The target is the bacterial predicted RNA binding protein YcfA, of the HicA-like mRNA interferase family.

Target sequence: MRLPHEDTCPYRWDTMPDMKVKEFISLLERDGWIQVRQKGSHRQFRHPTKPGTVTVAGKPSADIPPGTLASALKQAGLTLGE

Starting antibody Fv, numbered sequentially along each chain: VH: QVQLQESGPGLVKPSETLSLTCTVSGFLSNDDFFWWVRQAPGKGLEWLGVIGYWGIPIYNTPFTSRLTISVDTSKNQFSLKLSSVTAADTAVYYCARQDEDLDPHWGQGTLVTVSS VL: EIVLTQSPDFQSVTPKEKVTITCRASQSVSGYLHWYQQKPDQSPKLLIKHASTLQSGIPSRFSGSGSGTDFTLTINSLEAEDAATYYCQQVDGLSFTFGQGTKLEIK

Co-folded model of the target and the binder:
Amino acid sequence: MRLPHEDTCPYRWDTMPDMKVKEFISLLERDGWIQVRQKGSHRQFRHPTKPGTVTVAGKPSADIPPGTLASALKQAGLTLGE
Amino acid sequence: QVQLQESGPGLVKPSETLSLTCTVSGFLSNDDFFWWVRQAPGKGLEWLGVIGYWGIPIYNTPFTSRLTISVDTSKNQFSLKLSSVTAADTAVYYCARQDEDLDPHWGQGTLVTVSS
Amino acid sequence: EIVLTQSPDFQSVTPKEKVTITCRASQSVSGYLHWYQQKPDQSPKLLIKHASTLQSGIPSRFSGSGSGTDFTLTINSLEAEDAATYYCQQVDGLSFTFGQGTKLEIK
Repeated sequence: MRLPHEDTCPYRWDTMPDMKVKEFISLLERDGWIQVRQKGSHRQFRHPTKPGTVTVAGKPSADIPPGTLASALKQAGLTLGE
Repeated sequence: QVQLQESGPGLVKPSETLSLTCTVSGFLSNDDFFWWVRQAPGKGLEWLGVIGYWGIPIYNTPFTSRLTISVDTSKNQFSLKLSSVTAADTAVYYCARQDEDLDPHWGQGTLVTVSS
Repeated sequence: EIVLTQSPDFQSVTPKEKVTITCRASQSVSGYLHWYQQKPDQSPKLLIKHASTLQSGIPSRFSGSGSGTDFTLTINSLEAEDAATYYCQQVDGLSFTFGQGTKLEIK
């Protein structure tokens, strides 16, 4: 769920889960997002039927900052309760 | 502008492999996705799989053991192989290209009949 | 797997009348649903993407609405050329399943 101050905000900032870059990439891949470009540690993903491009930065073992994770989930149209 | 043409044998014997190629004329983007969809006579549409420009496919679950989709970007082609076919695989097979705006461009379809 | 159930399976319709076709998903697909038209011996044609976005070149008498599990395709003043089979397709995640189809014929 998620983002602060949406109509129903299922996540509070103090309860946003920690997530590694590699774990978020797996979440994207399970939803059908496919890596289409990489420059350094920046990976870009597109989906066969969903609009937009999701950019994931950082080494696979690194933590994603909570605000960055929330923004990337919104870009992907995902919630963590999936 | 963008044209797609399915090609391959119209008749395939049971237990053999159905093999089709889709040739795309015009501009391709690295962000394109390529689909195979089929339609048995008198039946509805059934998606088979989708593959990205870089060759990573997603298959419809019932087909994962028999279906291979591949892309050859140097020839502007993508292909379908369906192994161990039966009469149930008789259908019109469509290829489609989905551009970066998610706008699809369909081929005209080709009938493949599985018969002895 | 997400199952899409269309209603009706078949409808015979008088020109100029309003036609409504529904598509119900077995679980939420948010707004990730497309509508296609297919005439005999032709390729499918995309009418509506993502529930409500009308494709370029599609007449404005076509519209789509809905979110979650319940979706509707509307033809506001049916024309003879609209006789066809209509399919919804869910496009959420890794599955891209079509509904069973709704055939429209002209009375």

All structures and binding outcomes here are predicted by computation, and none has been measured in an assay.

The first variant changes F to A at light position 96, in CDR-L3, and predicted affinity falls. The phenylalanine ring lies against H47, P48 and T49 in a target loop, whereas the alanine variant cannot be placed reliably on the target. A methyl group probably covers too little of that loop. The starting design remains the incumbent.

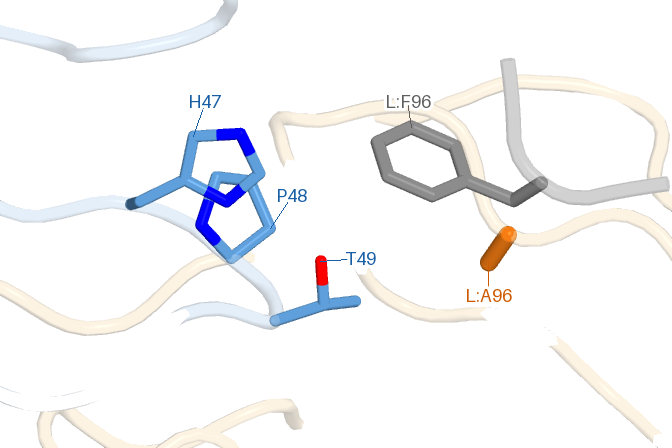
F to A at light 96, overlaid on the earlier design's pose, with the old side chain gray, the new one orange and target H47, P48 and T49 blue. In every panel, a dashed line is a polar contact in that particular model; the description keeps to bonds found in a majority of the models.

With G to E at light position 93, also in CDR-L3, the modelled interface deteriorates. Glycine hydrogen-bonds through its backbone to target H47, and with glutamate the binding mode becomes uncertain. So close a backbone approach may leave little room for a side chain, though no dependable structure confirms this.

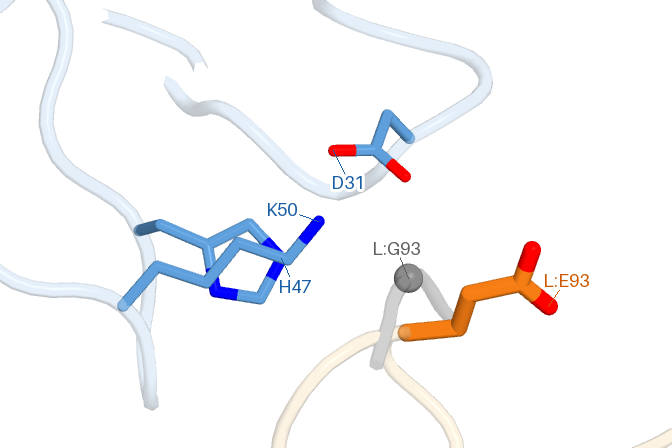
G to E at light 93, superposed on the earlier design's pose, with target D31, H47 and K50.

Next door, L to S at light position 94 raises predicted affinity. Leucine rests on target R30, D31 and G32, where a helix runs into a loop. Serine trades that packing for a hydrogen bond to the R30 backbone. A small polar group plausibly suits this charged helix end better than a bulky hydrophobe, and the variant becomes the incumbent.

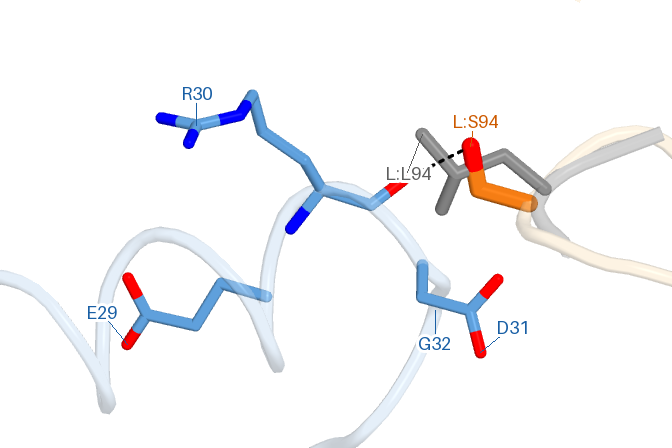
L to S at light 94, beside target E29, R30, D31 and G32.

In CDR-H1, N to S at heavy position 30 improves the modelled interface. Asparagine only grazes target V36, and serine sits just as lightly against V36 and R37. The shorter side chain may fit more easily beside this strand, but the contacts do not really explain the gain. The mutation is carried forward.

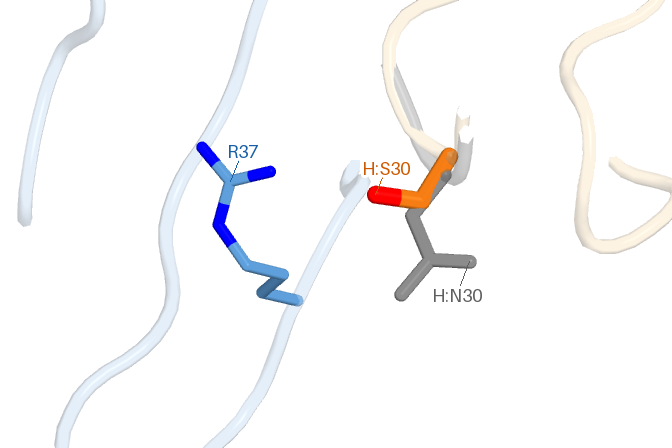
N to S at heavy 30, shown with target R37.

Changing F to H at light position 96 makes predicted affinity fall sharply. Histidine still meets target P48 and T49 but loses H47. Elsewhere, heavy W35 comes away from P48 and T49, and light S94 loses its bond to the target R30 backbone. Taken with the alanine result, this suggests that a full-sized nonpolar ring is needed to seat the target loop, so phenylalanine stays.

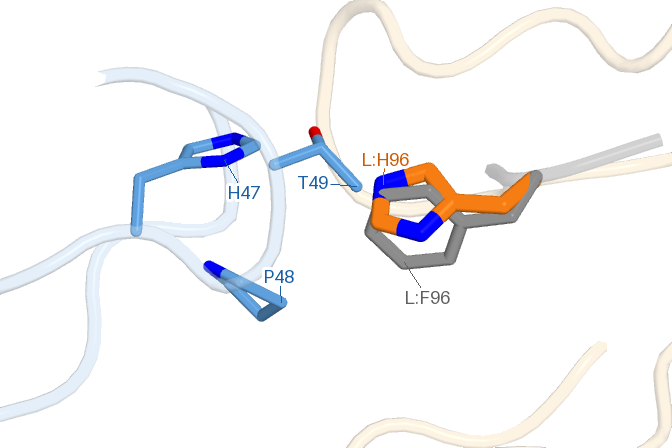
F to H at light 96, with target H47, P48 and T49.

The modelled interface deteriorates badly with I to R at heavy position 58, in CDR-H2. Isoleucine covers target G32 and I34, while the arginine variant has no well-defined placement. That small nonpolar patch probably offers little to repay the cost of drawing a guanidinium group out of water. The incumbent keeps its isoleucine.

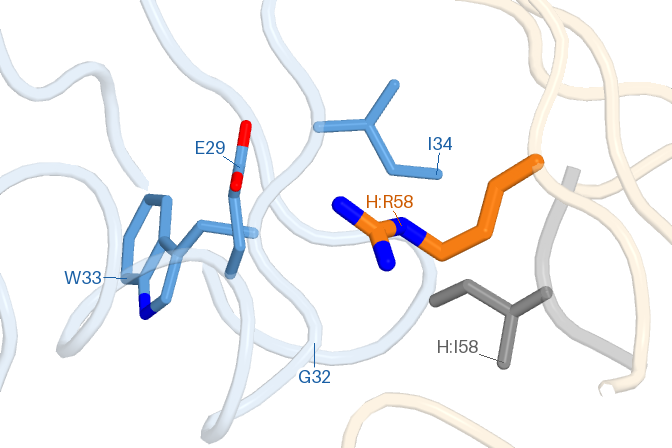
I to R at heavy 58, near target E29, G32, W33 and I34.

G to L at light position 93 brings a large fall in predicted affinity. In place of the incumbent's backbone hydrogen bond to target H47, there is no trustworthy arrangement to inspect. Leucine is uncharged, so glutamate's charge cannot be the whole problem at this position. Added bulk, or the loss of glycine's backbone freedom, would account for both results.

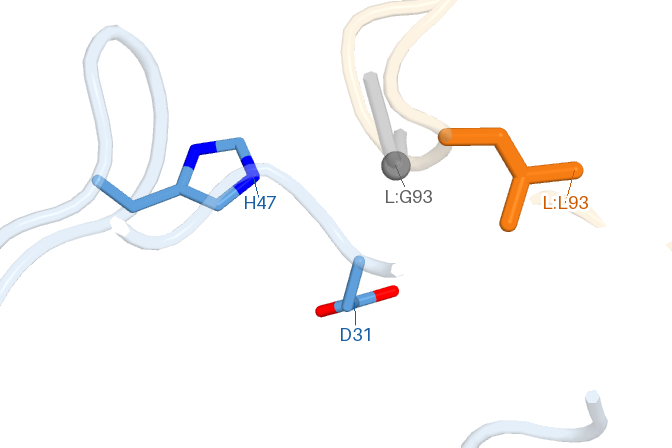
G to L at light 93, alongside target D31 and H47.

Predicted affinity rises with W to I at heavy position 54, in CDR-H2. Tryptophan lies on target V36 and hydrogen-bonds to its backbone; isoleucine gives up the bond but packs against both Q35 and V36. CDR-H1 also engages more fully: heavy S30 now contacts and hydrogen-bonds to target R37, and heavy D31 adds a salt bridge to target R46. The smaller hydrophobe may let both binder loops settle against the strands. This variant takes over as the incumbent.

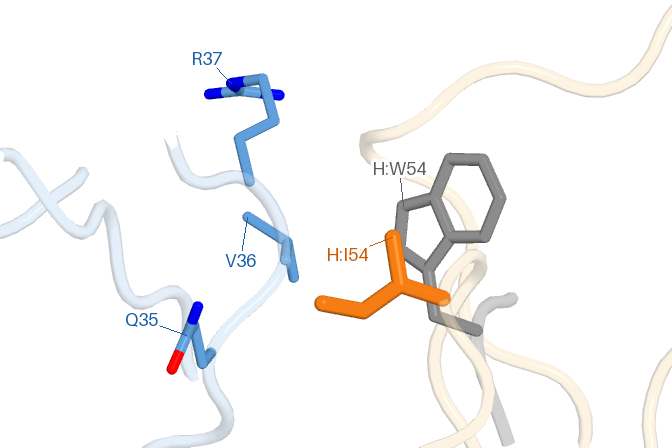
W to I at heavy 54, with target Q35, V36 and R37.

S to D at heavy position 30 leaves predicted affinity essentially unchanged. Both residues lie against target R37, serine with a hydrogen bond and aspartate with a salt bridge. The charge pair may add little because a carboxylate is costly to desolvate and heavy D31 already pairs with that arginine. Serine is retained.

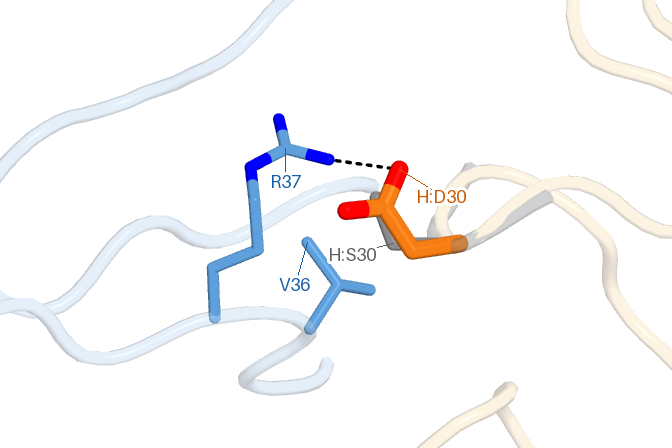
S to D at heavy 30, next to target V36 and R37.

When the mutation is I to S at heavy position 56, in CDR-H2, the modelled interface deteriorates severely. Isoleucine sits on target I34, which heavy F33 and I58 also contact, and the serine variant yields no convincing complex. A short hydroxyl side chain would likely leave a gap in this hydrophobic cluster. The incumbent stands.

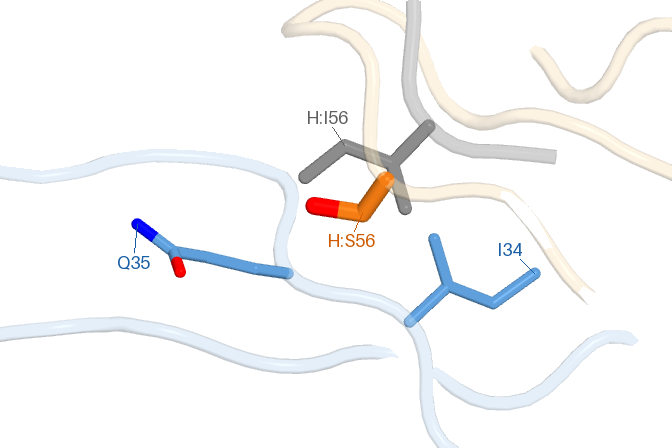
I to S at heavy 56, shown with target I34 and Q35.

In CDR-H3, Q to W at heavy position 98 improves the modelled interface. Glutamine hydrogen-bonds to the backbone of target P48, yet tryptophan makes no consistent contact with the target, so the contacts leave the gain unexplained. The indole might fill space within the antibody and steady its loops, but that is conjecture. The mutation joins the incumbent.

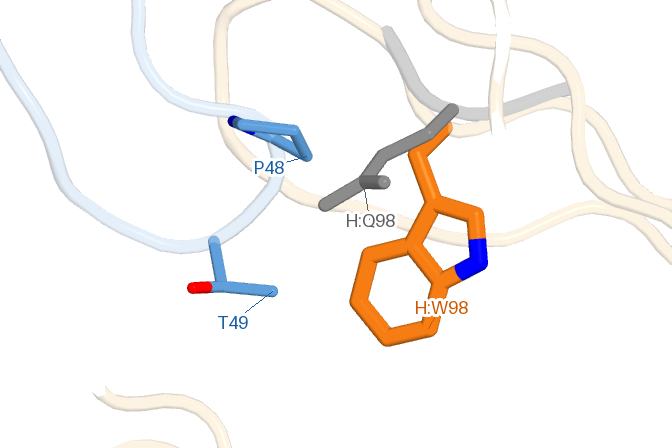
Q to W at heavy 98, with target P48 and T49.

After G to N at light position 93, predicted affinity falls steeply. The backbone bond to target H47 disappears, and asparagine merely brushes target R30 and D31. Across the interface, heavy V50 moves from target P48 to I34, and heavy S30 lets go of target R37. Heavy I58 gains contact with target E29, and the heavy D31 backbone bonds to target R46, but these additions do not compensate. The side chain appears to shift the whole Fv on the target, and glycine is kept.

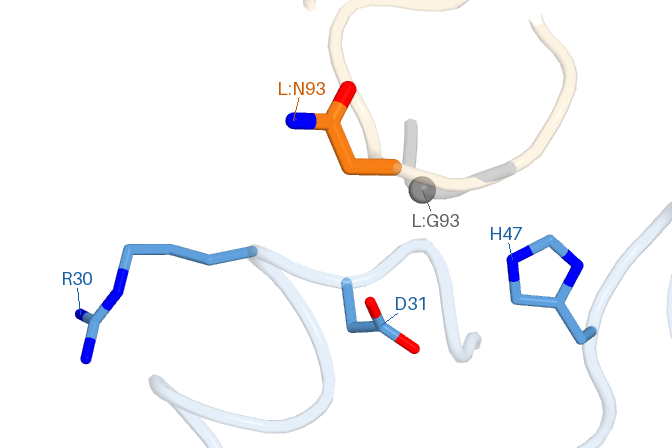
G to N at light 93, among target R30, D31 and H47.

S to R at heavy position 30 causes the modelled interface to deteriorate. Serine's hydrogen bond and packing with target R37 give way to a glancing contact, and heavy W35 loses its contact with target P48. Length and like-charge repulsion are the likely causes, since the short serine and aspartate are both accommodated beside this arginine. Serine again stays.

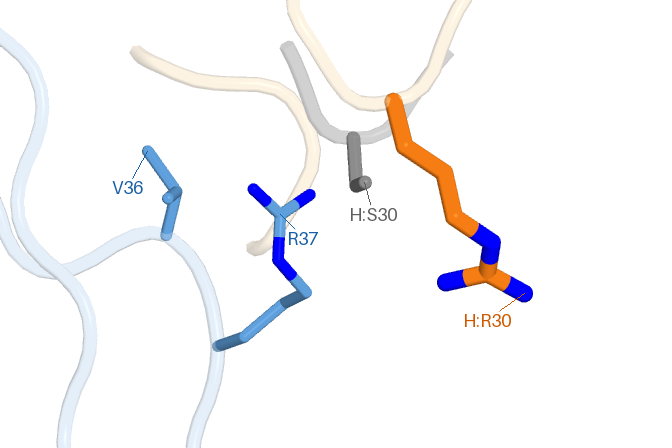
S to R at heavy 30, beside target V36 and R37.

For S to Y at light position 94, predicted affinity falls. Tyrosine leans on target R30 but lacks serine's hydrogen bond to that residue's backbone. As with the original leucine, a large side chain seems a poor match for the helix end even when it finds something to pack against. The variant is set aside.

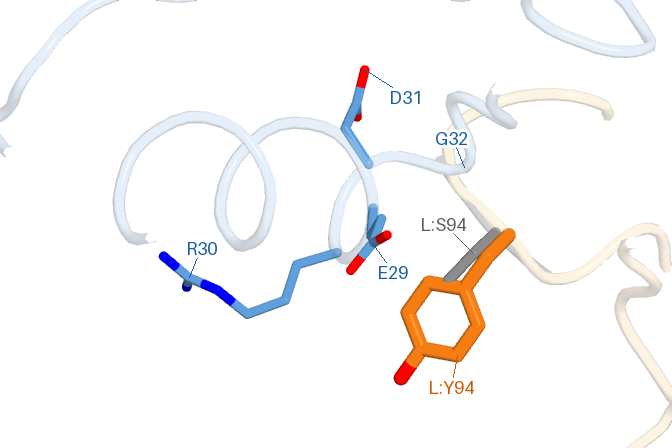
S to Y at light 94, with target E29, R30, D31 and G32.

In CDR-L1, Y to K at light position 32 makes the modelled interface deteriorate greatly. The tyrosine ring lies against target K50, whereas the lysine variant cannot be positioned with any certainty. An aromatic face is a good partner for lysine's aliphatic stem and charged tip, and a second lysine presumably replaces that support with repulsion. Tyrosine remains.

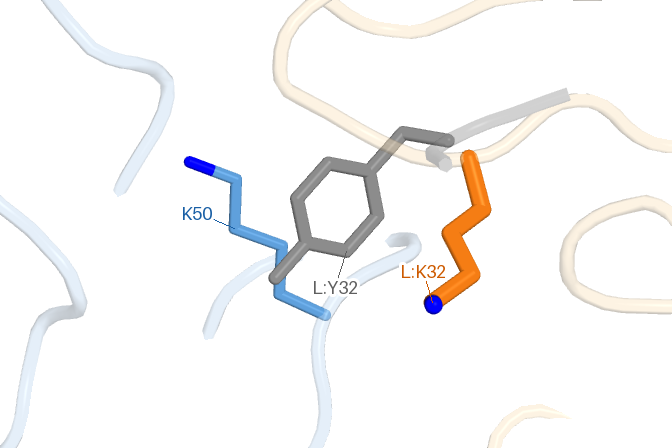
Y to K at light 32, shown with target K50.

Predicted affinity holds about level with S to T at light position 94. Threonine only skims target E29 through G32, without serine's bond to the R30 backbone, and heavy F33 loses contact with target V36. Because these losses cost so little, modest size and polarity probably matter more here than that particular hydrogen bond. The incumbent keeps serine.

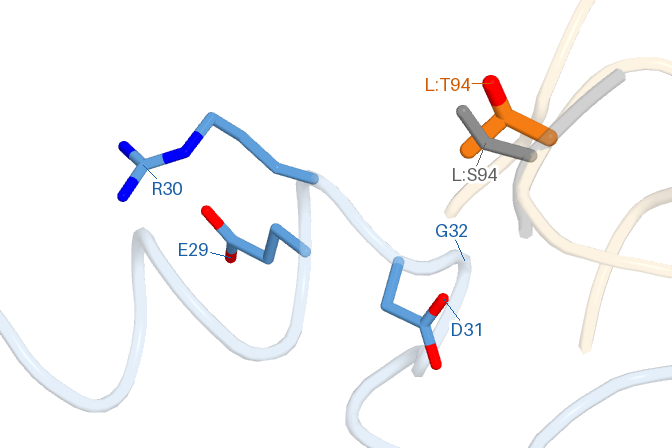
S to T at light 94, near target E29, R30, D31 and G32.

The best design of the series combines L to S at light position 94 with three heavy-chain mutations: N to S at position 30, W to I at position 54 and Q to W at position 98. Its predicted affinity is far above that of the start, and its interface is modelled with confidence.

Final sequence: VH: QVQLQESGPGLVKPSETLSLTCTVSGFLSSDDFFWWVRQAPGKGLEWLGVIGYIGIPIYNTPFTSRLTISVDTSKNQFSLKLSSVTAADTAVYYCARWDEDLDPHWGQGTLVTVSS VL: EIVLTQSPDFQSVTPKEKVTITCRASQSVSGYLHWYQQKPDQSPKLLIKHASTLQSGIPSRFSGSGSGTDFTLTINSLEAEDAATYYCQQVDGSSFTFGQGTKLEIK

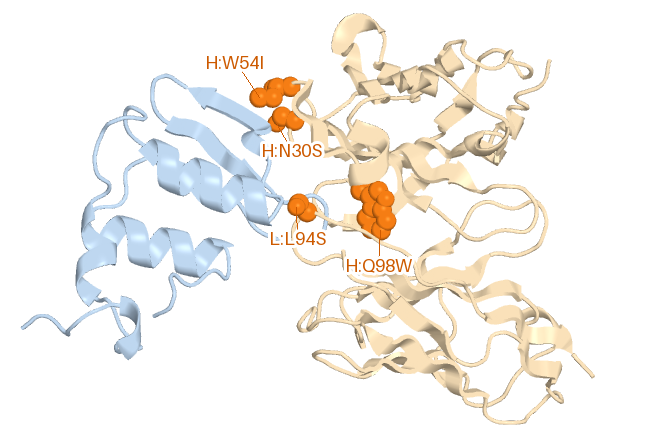
The whole final complex, with the target pale blue, the binder pale orange and the side chains that differ from the start as orange spheres.

Against this target, the predictions favor nonpolar cover at two sites. The target loop from H47 to P51 is held by light F96 and heavy F33, W35, V50 and L102, and neither alanine nor histidine substitutes for the ring at light 96. The target strand from I34 to V36 suits branched hydrophobes, with isoleucine preferred among the residues tried at heavy 54, 56 and 58. Light 93 is best left as glycine, its backbone bonded to target H47.

Around these sites, the models favor complementary partners for the target's basic residues: serine or aspartate at heavy 30 beside R37, and tyrosine at light 32 against K50. Heavy D31 and light D92 supply salt bridges, although neither is varied here. Light 94 does best with a small hydroxyl side chain at the target's helix end, and heavy 98 prefers tryptophan to glutamine for reasons the contacts do not reveal. The changes to avoid are a side chain at light 93, bulk at light 94, polar or charged replacements over target I34, and positive charge facing target R37 or K50.